How does a small protein get a grip on a surface where oily and polar groups sit side by side? This site on thioredoxin from Exiguobacterium posed that problem. It was mostly helical, with valines, a methionine and a leucine lying among a lysine, a threonine and amide side chains. Covering hydrocarbon is generally favorable, but covering a polar group takes away its water, and that cost has to be repaid.

The target sequence: MITDGFLYIYAPMCGTCAVAEKMLTVVEAVDPKIKIEKRDANYIPKELEAYQVMSVPALLKLENGEVQDRLYAFQNVQHVLSFVK

The starting design, a 92-residue minibinder: SNVSDKEFKRRARRLIRAVKRVKRGANKKQARRLKEIIKRIKELLREFKGGQISQRQFTKNLLNIVIGIFEGSTDMALFKEIVNLIVDHLVN

Modelled complex:
Amino acid sequence: MITDGFLYIYAPMCGTCAVAEKMLTVVEAVDPKIKIEKRDANYIPKELEAYQVMSVPALLKLENGEVQDRLYAFQNVQHVLSFVK
Amino acid sequence: SNVSDKEFKRRARRLIRAVKRVKRGANKKQARRLKEIIKRIKELLREFKGGQISQRQFTKNLLNIVIGIFEGSTDMALFKEIVNLIVDHLVN
């Protein structure tokens, strides 16, 4: 698991996760320097508990293994861009 | 990038032509989505020419519209192709 950067957490067969992933795809295309690690929640139960992830989709900013900021409501591309810049 | 409004309009028209080229090779489901995208670019271009939206608002609105058009779709290859065309013409 990364200790610094952005971590996107999703589940399969999640409609809101599919929309969020499309937003992330746009964000990565707009600024190729942005790197977002993506993990299926079903395979990281200990991290979900440690990070206190409330729901999926979730986008976390990590610094030194600690959650610095969180995004659960993926409103639009600009909202996500502002979070990851 | 900071381009003139005249240059931005030229880029938007080239984007329409690029999407039309993709549509010519597309299957029926893809073509319906691409037809809607072309329609929405033309609508945004009218708003831009009318002074209702900025270059930045044009691009932002278009990217969010494309996400909406692909809602429920699993065609990530076409989605990525269209997103890359938009970025190449309007952002870079």

All structures and binding effects here were computed, and would need experiments to confirm them. Each trial made one change to the best design so far, called the reference, and was judged against it.

## Trial 1: K80→E

All told, the K80→E variant was predicted to bind the target more weakly. In helix 4 of the binder, K80 had rested against target T25, which the glutamate only grazed. Lysine carries a longer stretch of hydrocarbon, so lost packing may explain the result, although the reversed charge could also have mattered. The starting design remained the reference.

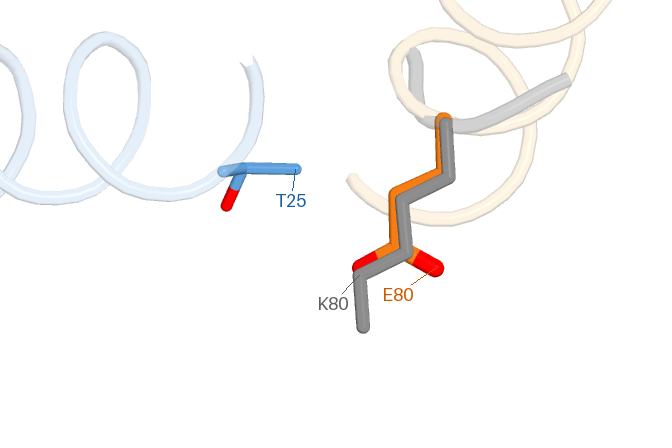
K80→E beside target T25, with the old side chain in gray, the new one in orange and target residues in blue. Here and below, any dashes link polar atoms that lie close in one sampled model; the description keeps to bonds found in a majority of the models.

## Trial 2: F79→D

Predicted binding with F79→D worsened sharply. The binder's F79, also in helix 4, had spread its ring across target K22, T25 and V26. With aspartate there, the binder could not be placed reliably on the target. A short, charged side chain was probably a poor substitute for a broad nonpolar face, and the change was dropped.

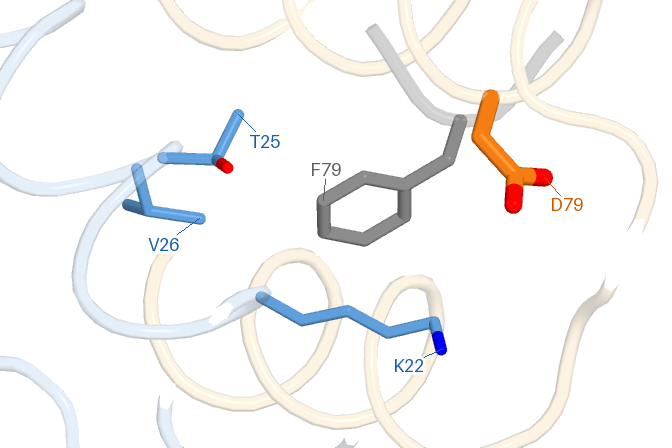
F79→D, with the variant laid onto the earlier design's pose, beside target K22, T25 and V26.

## Trial 3: L63→F

For L63→F, the model indicated improved binding to the target. Leucine at this position in binder helix 3 had touched target V26, while phenylalanine reached both V26 and V30. The larger ring plausibly covered more of the oily patch that these valines formed on successive helical turns. Elsewhere, binder N64 stopped packing against target V77, and binder F79 lost target V26. Even so, this variant became the reference.

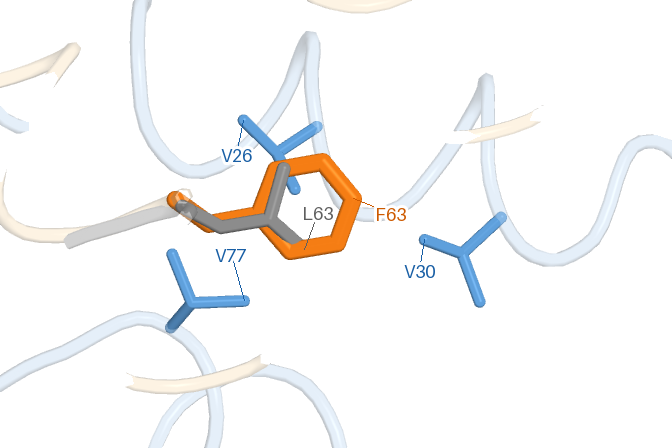
L63→F with target V26, V30 and V77.

## Trial 4: E71→A

When E71→A was introduced, the modelled complex was about as tight as before. E71, in a binder loop, had leaned on target V19, whereas alanine only brushed V19 and K22. Since most of the side chain could go without a clear cost, that contact seemed to contribute little. The reference kept E71.

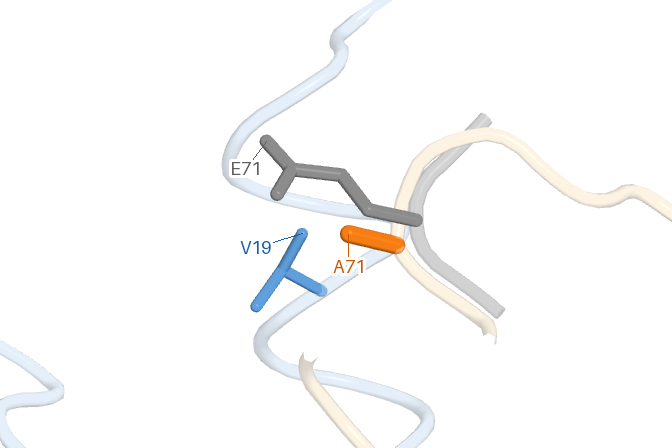
E71→A next to target V19.

## Trial 5: K60→L

The predicted effect of K60→L was much stronger binding. Both side chains, projecting from binder helix 3, lay against target Q78, and with leucine in place binder N64 regained its packing against target V77. Leucine may have offered a snug surface without bringing a charge to the interface, though the contacts alone did not explain so large a gain. The new reference carried both L60 and F63.

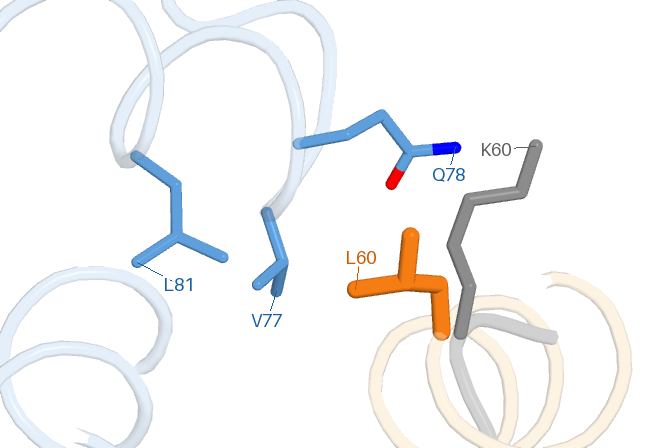
K60→L with target V77, Q78 and L81.

## Trial 6: I67→E

Overall, the I67→E variant was computed to bind far more weakly. From binder helix 3, I67 had nestled among target K22, M23 and V26, but glutamate kept only M23. The losses spread: binder N64 gave up its packing against target N76 and its hydrogen bond to Q78, and binder E71 parted from target V19. Putting a carboxylate in largely nonpolar surroundings was probably costly, even with a lysine nearby. I67 stayed.

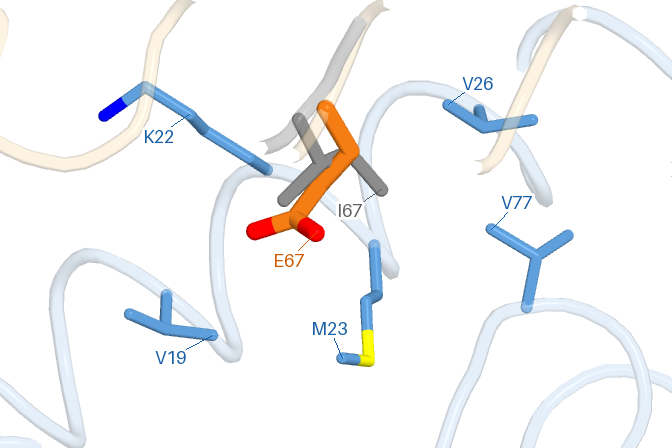
I67→E among target V19, K22, M23, V26 and V77.

## Trial 7: F79→T

Modelled binding with F79→T worsened. In the reference, the binder's ring lay over target K22 and T25, and threonine reached only K22. Threonine is uncharged, so charge could not be the whole story at this position. Both it and the earlier aspartate were smaller and more polar than phenylalanine, suggesting a need for nonpolar bulk. F79 was retained.

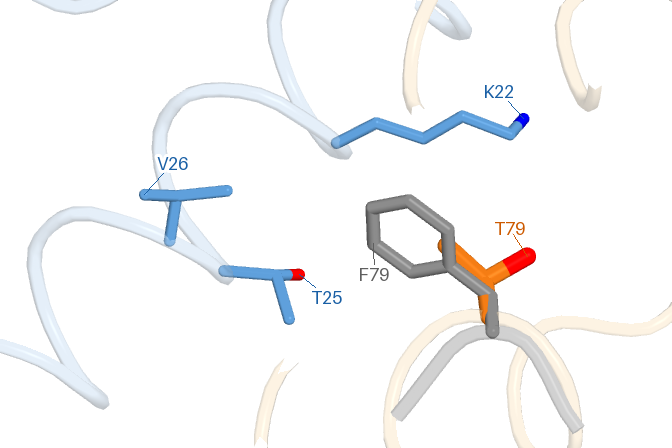
F79→T with target K22, T25 and V26.

## Trial 8: K29→E

The model's verdict on K29→E was essentially unaltered binding. This position lay in binder helix 2, where neither lysine nor glutamate made lasting contact with the target. Reversing a charge away from the interface apparently mattered little, and the reference stood.

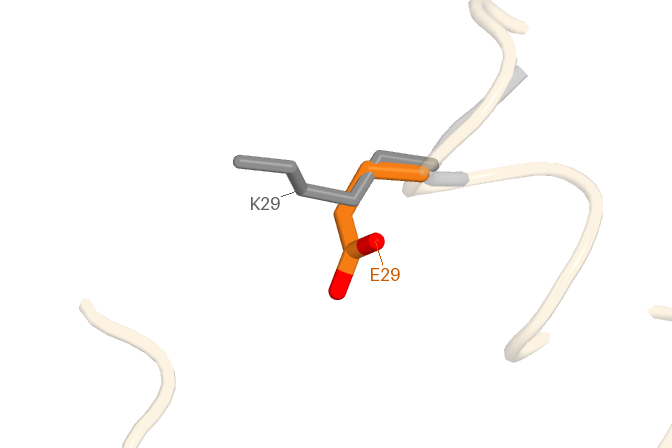
K29→E, with no target residue close enough to be drawn.

## Trial 9: I67→W

When I67→W was introduced, the predicted complex was far weaker. Isoleucine had fitted against target K22, M23 and V26, but the tryptophan variant yielded no trustworthy binding arrangement. Hydrophobic character alone was evidently not enough, perhaps because the rigid double ring was too large for the space. The change was discarded.

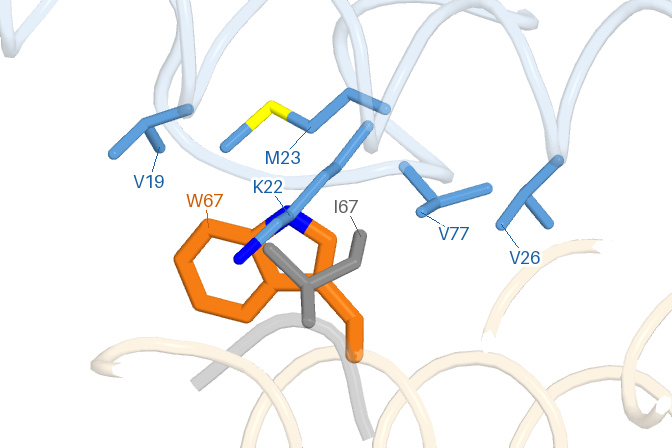
I67→W among target V19, K22, M23, V26 and V77.

## Trial 10: E43→D

The expected effect of E43→D was neither stronger nor weaker binding. The change shortened a side chain in binder helix 2 by one carbon while keeping its negative charge. Neither version engaged the target steadily, which fitted the neutral result. The reference kept E43.

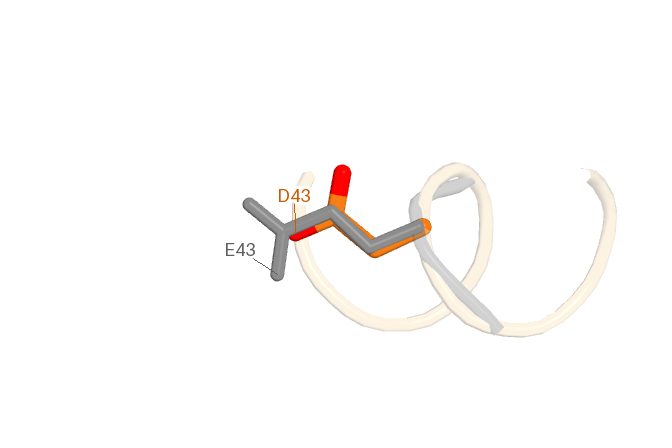
E43→D, with no target residue near enough to show.

## Trial 11: R32→A

On balance, the R32→A variant bound much like the reference in the model. Trading a long, positive side chain for a methyl group is chemically drastic, but neither had a persistent target contact. As with the other helix 2 positions, location probably explained the indifference. The change was not carried forward.

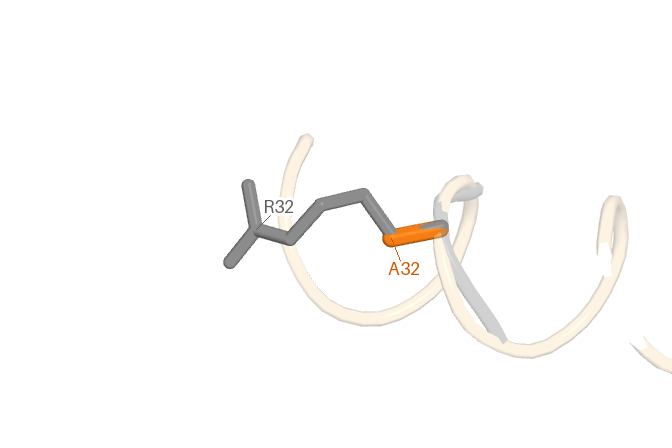
R32→A, with no target residue within drawing range.

## Trial 12: M76→E

Computed binding with M76→E held roughly level. M76, in binder helix 4, had lain against target K22. Glutamate found no steady partner, and the backbone hydrogen bond from binder S73 to target K22 also disappeared. Opposite charges therefore did not guarantee a salt bridge, and the lost contacts appeared dispensable. The reference was unchanged.

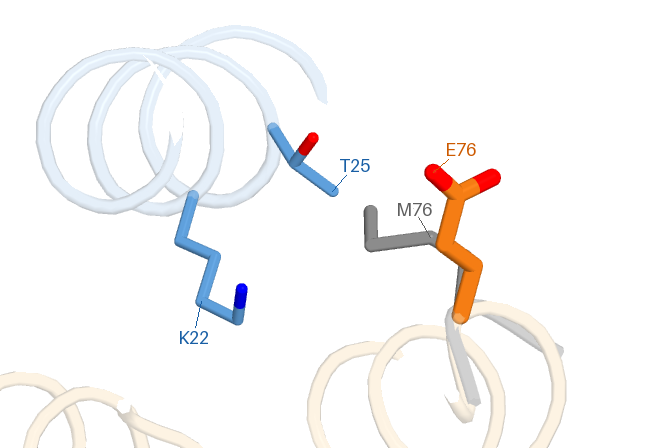
M76→E near target K22 and T25.

## Trial 13: L60→Y

For L60→Y, the model returned about the same binding. The binder's leucine had touched target Q78, while tyrosine extended to V77 and L81 as well, yet the wider footprint brought no clear benefit. What the two shared, a sizeable nonpolar surface without lysine's charge, may have been what counted. L60 stayed in the reference.

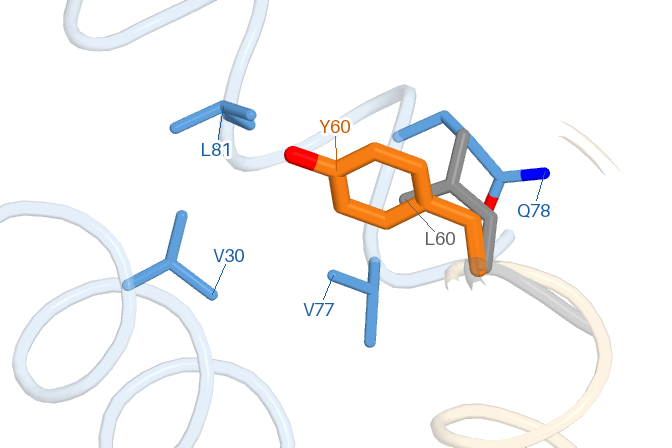
L60→Y with target V30, V77, Q78 and L81.

## Trial 14: M76→N

With M76→N in place, the predicted complex was hardly different in strength. Asparagine only skimmed target K22, where methionine had packed, and binder S73 again lost its backbone hydrogen bond to that lysine. Together with the glutamate result, this suggested that binder position 76 tolerated polar side chains. The change was not adopted.

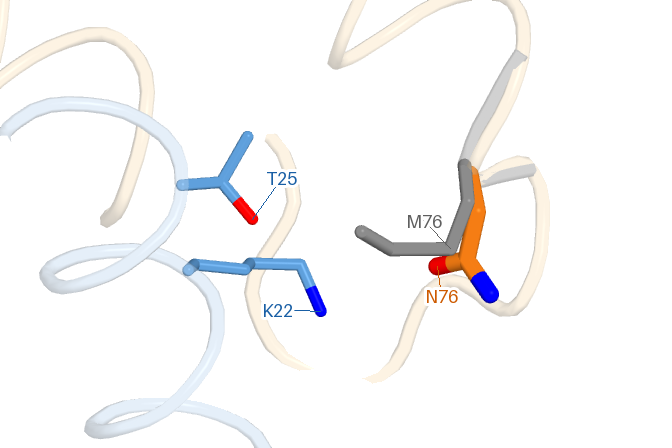
M76→N near target K22 and T25.

## Trial 15: N64→T

The computed effect of N64→T was weaker binding. N64, in binder helix 3, had packed against target N76 and V77 and made hydrogen bonds to the V77 backbone and to Q78. Threonine sustained none of this. It can form hydrogen bonds too, but its hydroxyl sits closer to the main chain and probably could not reach these partners. The reference kept N64.

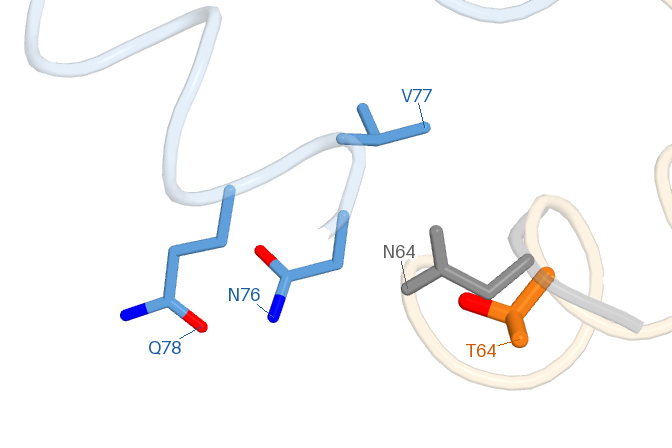
N64→T with target N76, V77 and Q78.

## Trial 16: E71→A

All told, the E71→A variant was again predicted to bind no differently, this time on a reference that included L60. As before, glutamate's contact with target V19 gave way to faint touches on V19 and K22. The loop position seemed tolerant in both backgrounds, and E71 remained.

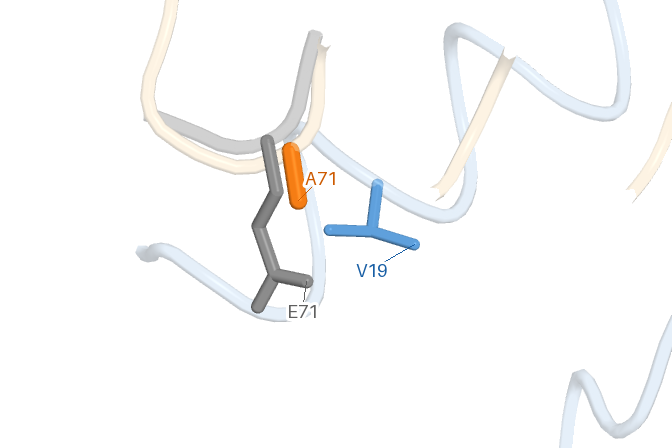
E71→A beside target V19.

## Trial 17: I67→Y

Predicted binding with I67→Y fell steeply. In place of isoleucine's fit against target K22, M23 and V26, there was no dependable model of the complex. Tyrosine had been acceptable at binder position 60, but here it fared like tryptophan, strengthening the inference that this spot had little room for a large ring. I67 was kept.

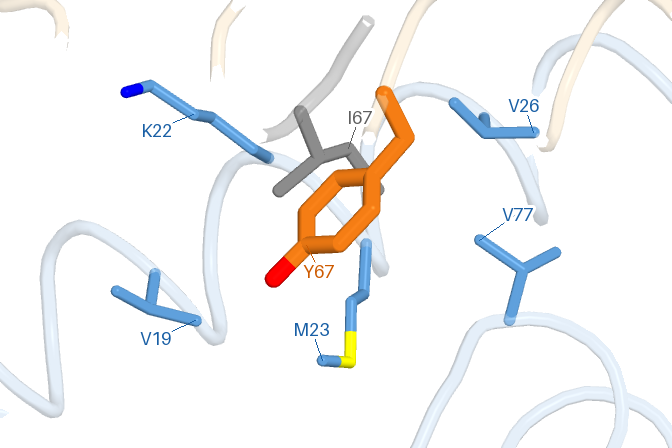
I67→Y among target V19, K22, M23, V26 and V77.

## Trial 18: N64→D

The model showed largely unaltered binding for N64→D. Aspartate preserved the packing against target N76 and V77 and the hydrogen bond to the V77 backbone. The bond to target Q78 went, while binder F63 gained contact with target V77. Unlike threonine, aspartate has nearly the shape of asparagine, so reach and a well-placed oxygen seemed more important than neutrality. The reference stayed as it was.

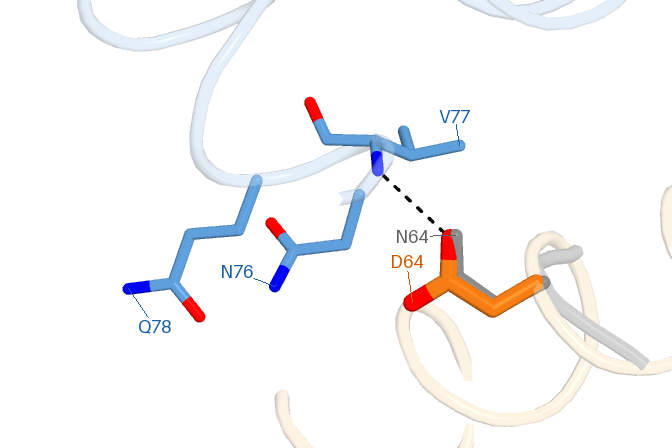
N64→D with target N76, V77 and Q78.

## Trial 19: S73→D

When S73→D was introduced, the modelled complex was about equally tight. This binder loop residue bonded to target K22 through its backbone, which presumably explained why the hydrogen bond survived a new side chain. Binder N64 lost its packing against target N76 at no evident cost. The change was not kept.

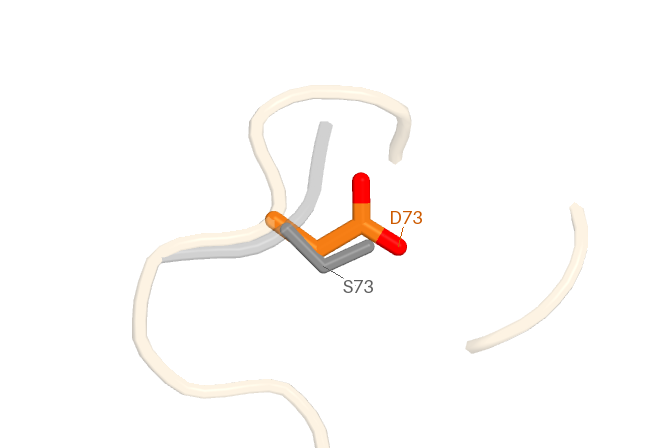
S73→D, with no target residue close enough to appear.

## The final design

The best design overall came from trial 5. It carried L63→F and K60→L, had a confidently modelled interface, and was predicted to bind far better than the start.

Its sequence: SNVSDKEFKRRARRLIRAVKRVKRGANKKQARRLKEIIKRIKELLREFKGGQISQRQFTLNLFNIVIGIFEGSTDMALFKEIVNLIVDHLVN

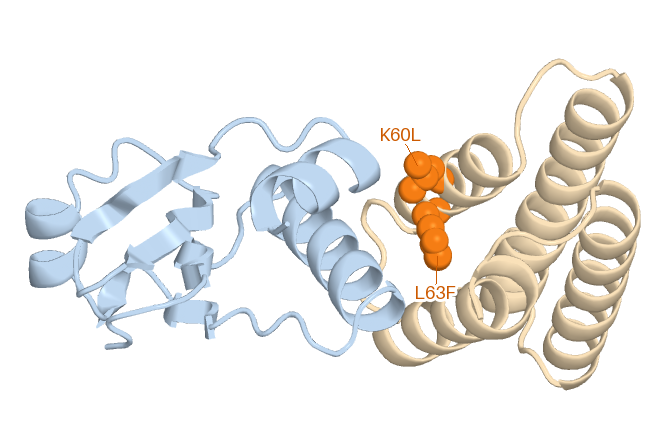
The whole final complex, with the target in pale blue, the binder in pale orange and the side chains that differ from the start as orange spheres.

The predictions favored a binder that laid well-fitted nonpolar side chains from helices 3 and 4 along the target helix bearing K22, M23, T25, V26 and V30. Binder position 67 did best with compact, branched isoleucine, while phenylalanine suited both position 63, over the valines, and position 79, over the lysine and threonine. Lysine was preferred to glutamate at position 80. Binder F70, V83 and V87 also lined this face, but were never varied.

Near target N76, V77 and Q78, the predictions favored leucine or tyrosine over lysine at binder position 60, and asparagine or aspartate at position 64, where either could bond to the target's backbone. Binder positions 71, 73 and 76, like those tried in helix 2, accepted changes without gaining from them. The choices to avoid, by these predictions, were glutamate or a large aromatic ring at 67, a small polar residue at 79, an acid at 80, and a side chain at 64 that could not reach the backbone of target V77.